Designing a minibinder against a pentapeptide repeat-containing protein

The target is a bacterial pentapeptide repeat-containing protein.

Target sequence: MSGLHELLAGRDLVEDEELRGDLAEQERLEGVTFVGCTITGSVWAHAVVARCRFEDCTFEGVDLSGTRLPDTVLDGCRLVDVRALGAAWSSLARPTIPPDPSTWTGCRLDLGSFGGADLTGARFERCSLVEADLDGVVLRGARLDDCDLRGTRVIRADLREADLRGSHGYVLDPRDNEVAGLQVDLVGAVGLLTPFGIEVG

Starting binder sequence: DEDELDLDDEELEELFEKYFGDDEFEWFYNLLKESSKERGRDDDEFLELLRDFIEDYAEFDDFFRDNRRDGRRRRRR

Folding the sequences together gives this model.
């Protein structure tokens, strides 16, 4: 019920708080650093979160659908049961000093834009990324476990040392991506053959 | 353009009509449609994805309403 800006009361640094405030569609949150915060049950759908930093924060049951995150940093965050349909993860900052990897658990990330995002070492568990755009994404060393990857677009992605075992529905062309050390299971490996026109019965 | 997709499953059509007046759902539908066009999907492939998407959307919508945005606890699995 409370708007997030009311809860923030003009602060640009928020530490160790549990926050339940919403952002209206197209409302902007700018230049705020959150450290060790838990954001619970908030609706930020179609909001703009610009030049913010979330360090060691947890998002639980939050709606980030259609949210844009221009120049925002997620540093060691946990996203649990987040709905983020069509969210613009591609807008995240790529700072010179890489942030700690974040984790997504039980999230619905369908139609999300991850193109060009640096998700090195990220972990996705039981997430849906149906029809997501992963063009140019960096997923080096990342783990995608029990994820639905049907219809993902994966071109010029860095998947070196990534682990897709347990995930399903992906189709990716090893000729168009960096795949050295990529781990797949036998069922998922079918998705590497499809771009060559090979059918598996 | 609006008639390029024929929903021939009565249950799917009912779910579609239930949500299509919702601005958020229409936004998603258009994203999925454009995504499928960009990937060169034929109508049958799109309908299959759409069916799954609508069913999942309805389930998620029911779940979200029950838990409300104020952080009500939900069943763990």
């Amino acid at each position: 019920m409370s708007g997030l800006h009311e809860l923030l009361a003009g602060r640009d640094l928020v530490e160790d708080e549990e926050l339940r405030g919403d952002l209206a569609e197209q409302e902007r949150l700018e230049g705020v650093t959150f450290v060790g915060c838990t954001i619970t049950g908030s609706v930020w759908a179609h909001a703009v979160v610009a030049r913010c930093r979330f360090e060691d924060c947890t998002f639980e049951g939050v709606d980030l659908s259609g949210t844009r995150l221009p120049d925002t940093v997620l540093d060691g965050c946990r996203l649990v049961d987040v709905r983020a349909l069509g969210a613009a993860w591609s807008s995240l900052a790529r700072p010179t000093i890489p942030p700690d990897p974040s984790t997504w658990t039980g999230c619905r990330l369908d139609l999300g834009s991850f193109g060009g995002a640096d998700l090195t070492g990220a972990r996705f568990e039981r997430c849906s990324l149906v029809e997501a755009d992963l063009d140019g994404v960096v997923l080096r060393g990342a783990r995608l476990d029990d994820c639905d990857l049907r219809g993902t677009r994966v071109i010029r992605a860095d998947l070196r040392e990534a682990d897709l075992r347990g995930s399903h529905g992906y189709v990716l062309d090893p000729r168009d991506n960096e795949v050295a050390g990529l781990q797949v299971d036998l069922v998922g490996a079918v998705g590497l053959l499809t771009p060559f026109g090979i059918e598996v019965g | 353009d609006e008639d390029e997709l024929d929903l021939d499953d009565e249950e799917l059509e009912e779910l579609f009509e239930k949500y299509f007046g919702d601005d958020e759902f229409e936004w998603f539908y258009n994203l999925l449609k454009e995504s499928s066009k960009e990937r060169g999907r034929d109508d049958d492939e799109f309908l299959e994805l759409l069916r799954d998407f609508i069913e999942d959307y309805a389930e998620f919508d029911d779940f979200f309403r029950d838990n409300r945005r104020d952080g009500r606890r939900r069943r763990r699995r």

Every structure and binding outcome here comes from computation, and none has been measured.

Trial 1 is R39K+F60H. Binder Arg39 forms a salt bridge with target Glu131 and hydrogen bonds to the target backbone at Ala132 and Gly151, while binder Phe60 rests against target Arg83 and Arg108. When introduced together, the substitutions have little predicted effect on binding, so the starting design remains the parent sequence. Lys39 keeps the salt bridge and the Gly151 bond, but His60 only grazes Arg108. New contacts elsewhere in the shifted pose may compensate.

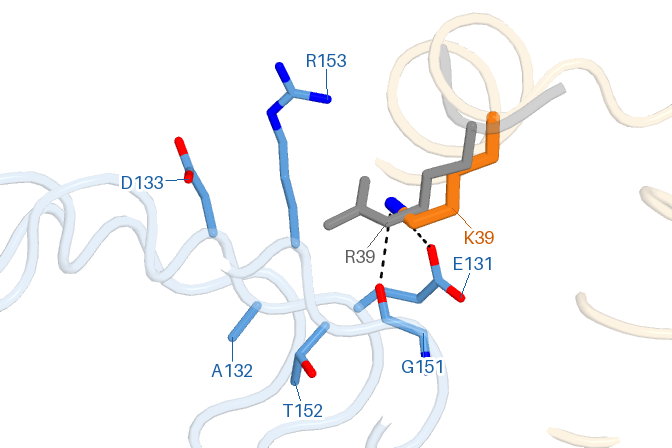
R39K near target Glu131 and Gly151, with the old side chain gray, the new one orange and target residues blue. Throughout, dashed lines are the polar contacts of just the one model drawn; the text goes by what most predictions agree on, which may be fewer bonds.

Trial 2 is K18E, at a first-helix position with no lasting target contact. Applied to the parent sequence, it is predicted to be binding-neutral and is not kept. Glu18 also stays clear of the target, which probably explains why the charge reversal matters little.

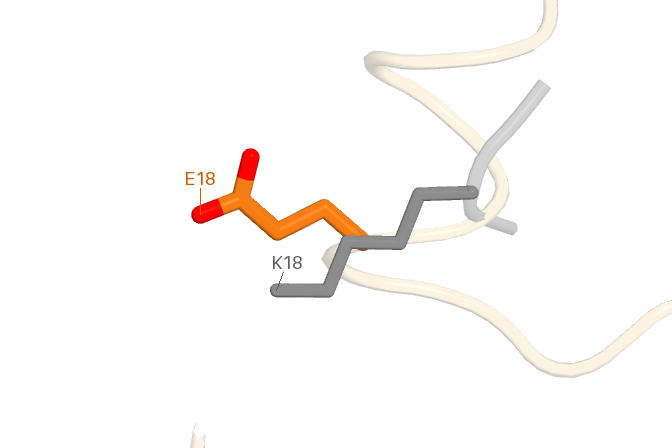
K18E, with the old binder overlaid on the new pose and no target residue close enough to draw.

Trial 3 is E24M+L31S, in the second helix. Binder Glu24 pairs with target Arg83, and binder Leu31 lies against target Leu111. With these substitutions, the binder likely ranks below the parent sequence, which stands. The complex cannot be modelled reliably. Losing a charge pair, shrinking a hydrophobic side chain, or both could be responsible.

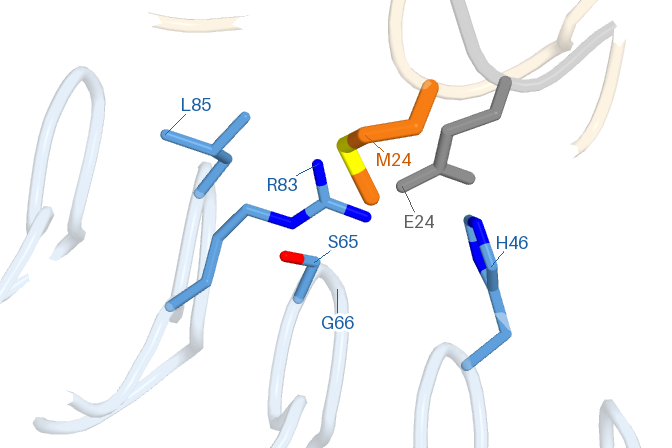
E24M near target His46, Arg83 and Leu85.

Trial 4 is D52E+R74Y. Binder Asp52 forms a salt bridge with target Arg150, and binder Arg74 has no stable contact. The variant's predicted grip neither tightens nor loosens, and it is set aside. Although the pose shifts, Glu52 still reaches Arg150 and Tyr74 stays unengaged, suggesting that either acid length serves at position 52.

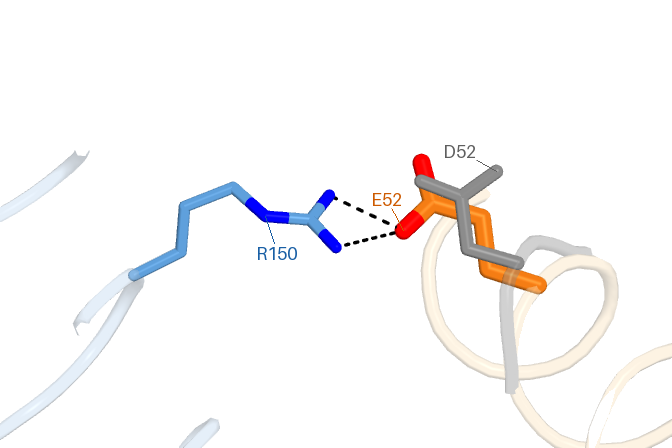
D52E beside target Arg150.

Trial 5 is W27F+L31Q+S35R. Binder Trp27 covers target His46, Gly66, Leu85 and Gly86, binder Leu31 touches target Leu111, and binder Ser35 hydrogen bonds to target Glu131. The combination likely favors complex formation and becomes the parent sequence. Phe27 only brushes His46, Gln31 stays on Leu111, and Arg35 spans Leu111 and Glu131, bonding to the latter's backbone. As the pose shifts, binder Phe28 reaches His46 and binder Glu24 loses target Arg83. A long, basic side chain plausibly suits this mixed hydrophobic and acidic patch, but no single substitution can be credited.

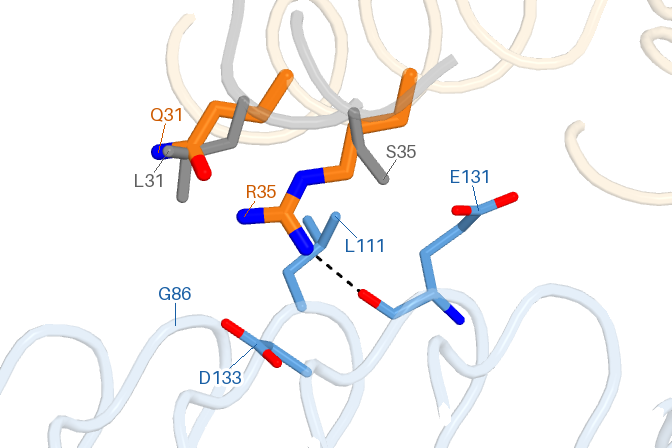
S35R and L31Q near target Leu111 and Glu131.

Trial 6 is F53I+Y57D, in the third helix. Binder Phe53 and Tyr57 both sit on target Leu85, and Tyr57 also meets target Arg83. The pair is predicted to impair binding severely and is discarded. No dependable pose emerges. Removing both rings probably uncovers Leu85, though their contributions cannot be separated here.

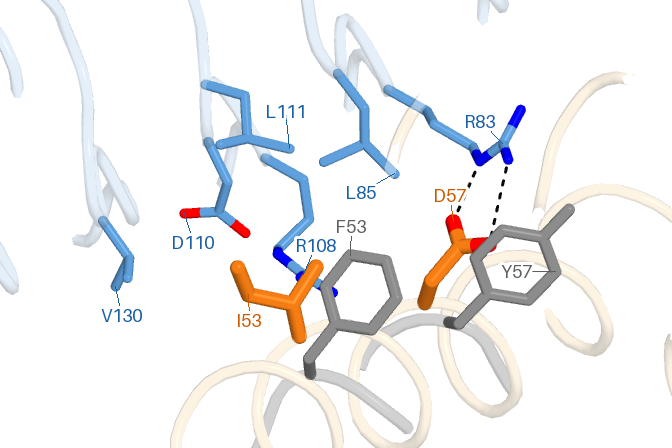
Y57D and F53I near target Arg83, Leu85 and Arg108.

Trial 7 is Y57D alone, replacing the ring that lies across target Arg83 and Leu85. It strongly disfavors predicted binding and is dropped. The binder's placement is again uncertain, so this substitution suffices to do the damage. Aspartate could in principle pair with arginine, but it is probably too short and polar to replace the ring's packing.

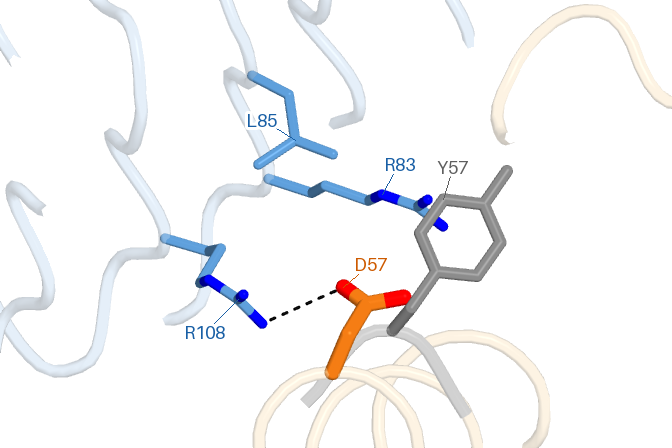
Y57D near target Arg83, Leu85 and Arg108.

Trial 8 is D52T+F60R+R75N. Binder Asp52 pairs with target Arg150 while lying near the like charge of target Asp148. Binder Phe60 contacts target Asp63 and Arg83, and binder Arg75 skims target Asp81. This variant likely ranks far below the parent sequence and is rejected. It has no trustworthy pose. Possible causes include the lost acid and a positive charge placed beside Arg83.

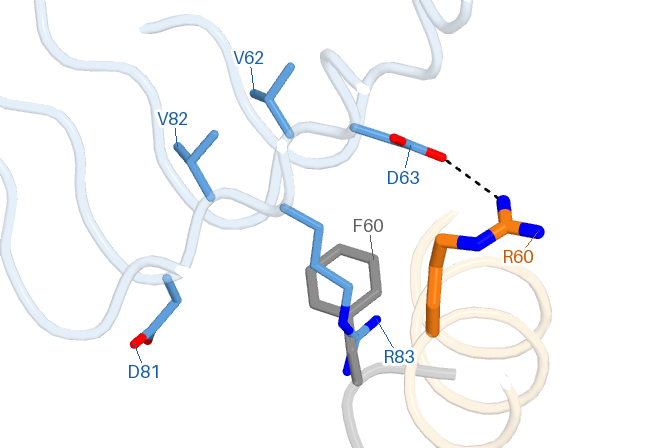
F60R near target Asp63, Asp81 and Arg83.

Trial 9 is R73T. In the binder's tail, Arg73 forms salt bridges with target Glu18 and Glu60, close to the like charge of target Arg20. The modelled grip is essentially unchanged, and the parent sequence stays. Thr73 makes no lasting contact. Exposed salt bridges on a flexible tail often contribute little, which may be the case here.

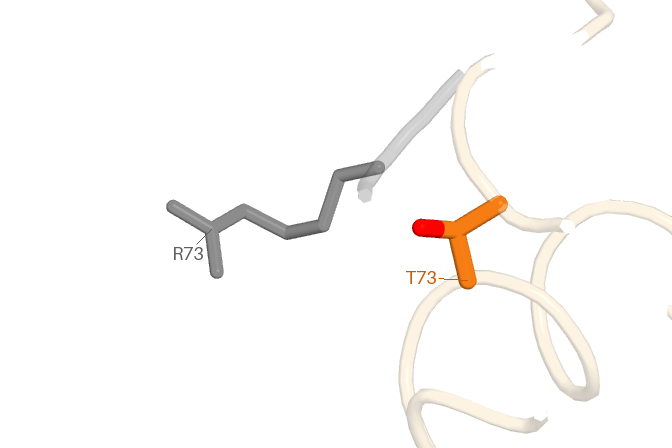
R73T, with the old binder overlaid on the new pose and no target residue within drawing range.

Trial 10 is F28M+R41I+R73E. Binder Phe28 touches target His46, Ser65, Leu85 and Leu111, binder Arg41 pairs with target Glu131, and Arg73 makes the tail contacts just described. The set likely disfavors complex formation by a wide margin and is not kept. Met28 retains both leucines and meets target Gly86, but loses His46 and Ser65. Ile41 and Glu73 disengage, and binder Arg39 loses its bond to target Gly151. Since Arg73 appears dispensable, the lost ring and the lost Glu131 bridge are suspects, though a negative charge at 73 might also hurt.

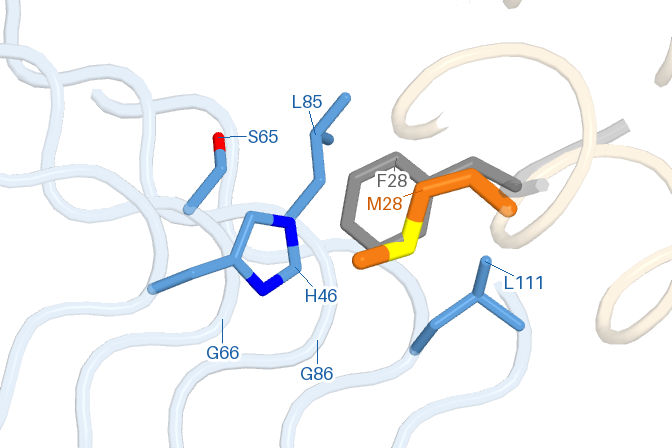
F28M near target His46, Ser65, Leu85 and Leu111.

Trial 11 is R35Q+F60M. Binder Arg35 lies across target Leu111 and Glu131, and binder Phe60 across target Asp63 and Arg83. Together the substitutions greatly impair predicted binding and are discarded. The model cannot place the binder with confidence. Glutamine lacks the charge that complements Glu131 and methionine lacks a flat ring, so either could contribute.

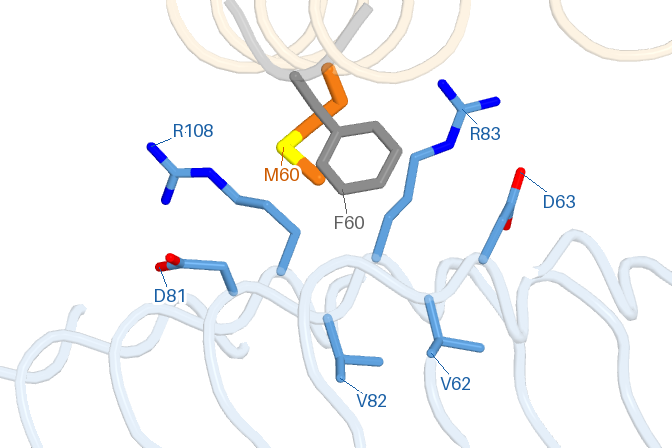
F60M near target Asp63, Val82 and Arg83.

Trial 12 is L32K+F60E. Binder Leu32 touches target Glu131, and Phe60 again starts against target Asp63 and Arg83. Applied to the parent sequence, the pair sharply disfavors computed binding and is rejected. No reliable complex results. Each new charge has a potential partner, but Glu60 would also approach the acidic Asp63, and both substitutions give up hydrophobic surface.

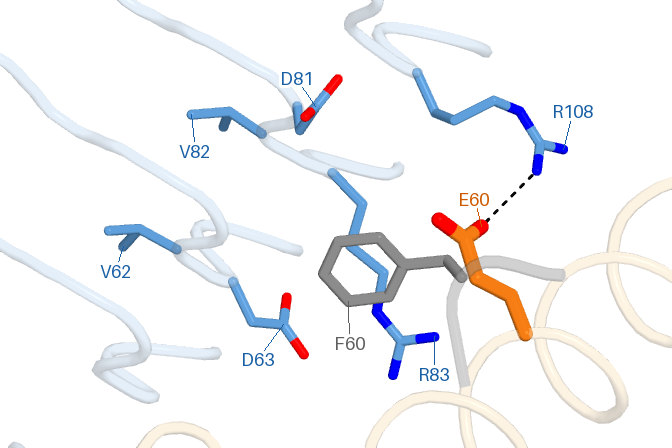
F60E near target Asp63, Asp81 and Arg83.

Trial 13 is R39Y+L49N. Binder Arg39 pairs with target Glu131 and bonds to the backbone of target Gly151, near the like charge of target Arg153. Binder Leu49 rests on target Val130 and Arg150. The variant likely ranks well below the parent sequence and is dropped. Its pose is unresolved. Unlike the lysine of trial 1, tyrosine cannot keep the salt bridge, although the more polar Asn49 may matter as much.

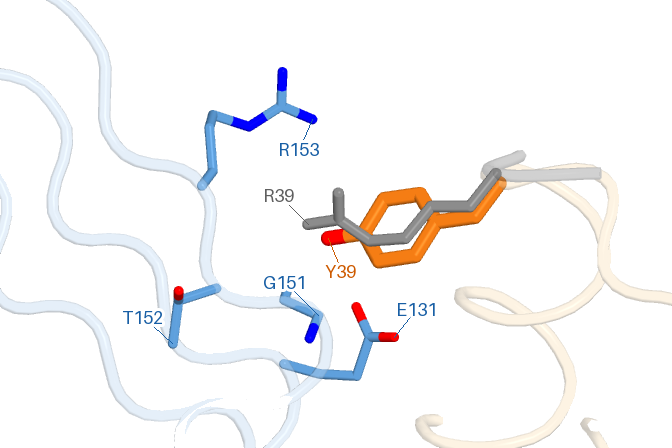
R39Y near target Glu131, Gly151 and Arg153, with the variant overlaid on the earlier design's pose.

Trial 14 is L32F, enlarging a binder side chain that touches target Glu131. The predicted grip holds about level, so the parent sequence is retained. Phe32 adds target Leu111, and the shifted pose restores the bridge between binder Glu24 and target Arg83. Binder Phe28, however, leaves target His46 and Ser65, so gains and losses may cancel.

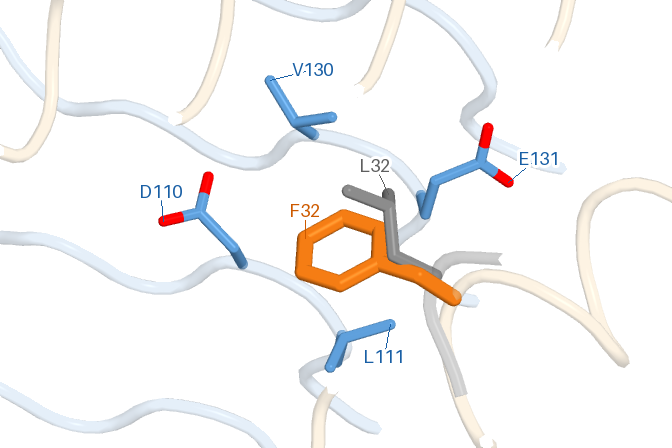
L32F near target Leu111, Val130 and Glu131.

Trial 15 is F60Y, adding a hydroxyl to the binder ring on target Asp63 and Arg83. It likely disfavors complex formation strongly and is not adopted. With no credible pose, contacts cannot explain the result. The site may lack room for the hydroxyl. The smaller histidine is tolerated in trial 1, though in a different pose and alongside another substitution.

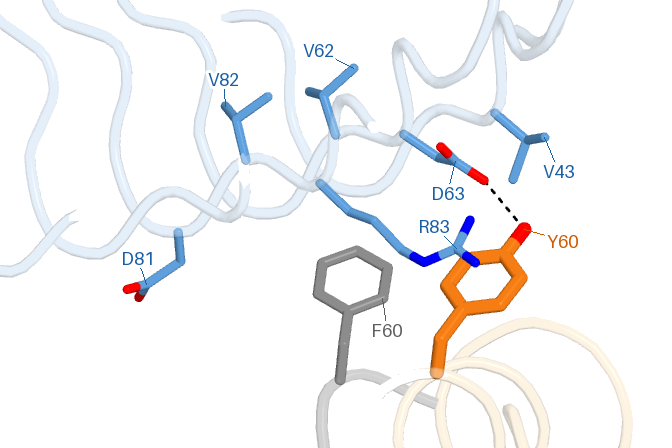
F60Y near target Val62, Asp63, Val82 and Arg83.

Trial 16 is E24T+F64Q. Binder Glu24 now sits near the like charge of target Asp63, and binder Phe64 lies over target Gly41, Ser42, Val43 and Gly61. The pair improves predicted binding and is carried forward. Thr24 hydrogen bonds to target His46, while Gln64 bonds to the backbone of Gly41, Ser42 and Gly61. Relieved repulsion and an amide that satisfies exposed backbone groups are both plausible reasons, and the trial does not distinguish them.

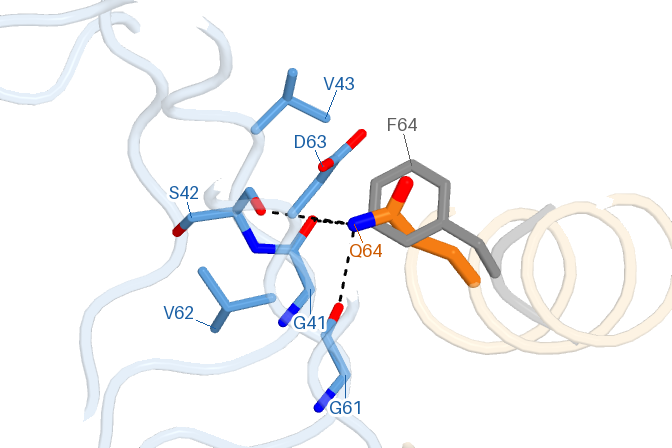
F64Q near target Gly41, Ser42 and Gly61.

Trial 17 is F28Y. Binder Phe28 now contacts target His46, Leu85, Gly86 and Leu111. Applied to the parent sequence, the substitution favors predicted binding and is kept. Tyr28 preserves that packing and adds hydrogen bonds to the backbone of target Gly66 and Leu85, while binder Arg35 gains a salt bridge with target Glu131. The hydroxyl probably helps because it finds partners without displacing the ring. The same substitution fares very differently at position 60, so the surroundings matter.

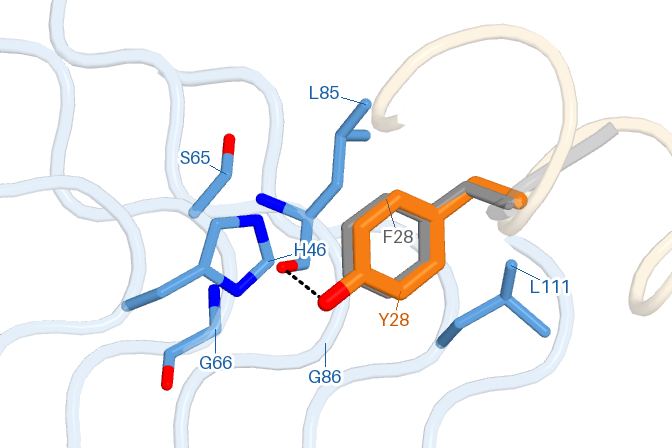
F28Y near target His46, Gly66, Leu85 and Leu111.

Trial 18 is F53I alone, replacing a binder ring that rests on target Leu85. With it, the binder likely ranks far below the parent sequence, which stands. Ile53 contacts target Arg108 instead. Binder Tyr28 loses target His46 and its Gly66 bond, and binder Glu59 loses its bridge to Arg108. Hydrophobicity alone seems insufficient here, and the ring's shape may help hold neighboring contacts in place.

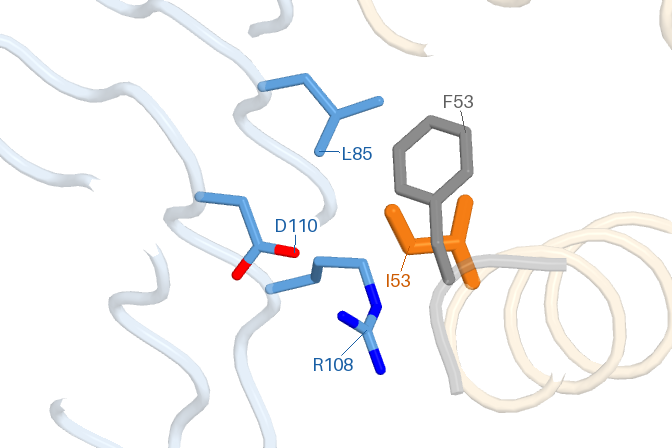
F53I near target Leu85, Arg108 and Asp110.

The best design comes from trial 17 and carries E24T+W27F+F28Y+L31Q+S35R+F64Q. It ranks far above the starting design in predicted binding, with a confidently modelled interface.

Final binder sequence: DEDELDLDDEELEELFEKYFGDDTFEFYYNQLKERSKERGRDDDEFLELLRDFIEDYAEFDDFQRDNRRDGRRRRRR

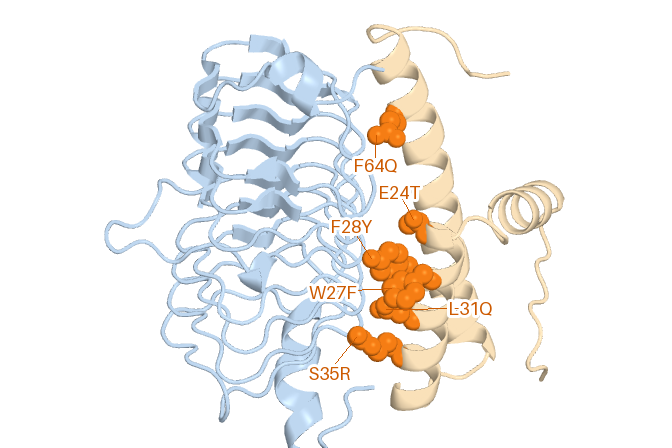
The final complex, with the target pale blue, the binder pale orange and substituted side chains as orange spheres.

The predictions favor aromatic rings around target Leu85: binder Tyr28, whose hydroxyl reaches the target backbone, together with Phe53 and Tyr57. They also favor phenylalanine at binder position 60, against target Asp63 and Arg83. Single substitutions support all four choices, and argue against isoleucine at 53, aspartate at 57 and tyrosine at 60.

Around these rings, the evidence comes from combined substitutions and is less certain. The models favor basic side chains at binder positions 35, 39 and 41 facing target Glu131, and an acid at 52 facing target Arg150. They favor a small, neutral hydrogen-bonding residue at 24 beside target His46, and glutamine at 64 against the target backbone near Gly41. Variants that strip these charges or put a charge at position 60 fare poorly, whereas binder positions 18, 73 and 74 appear to offer little predicted gain.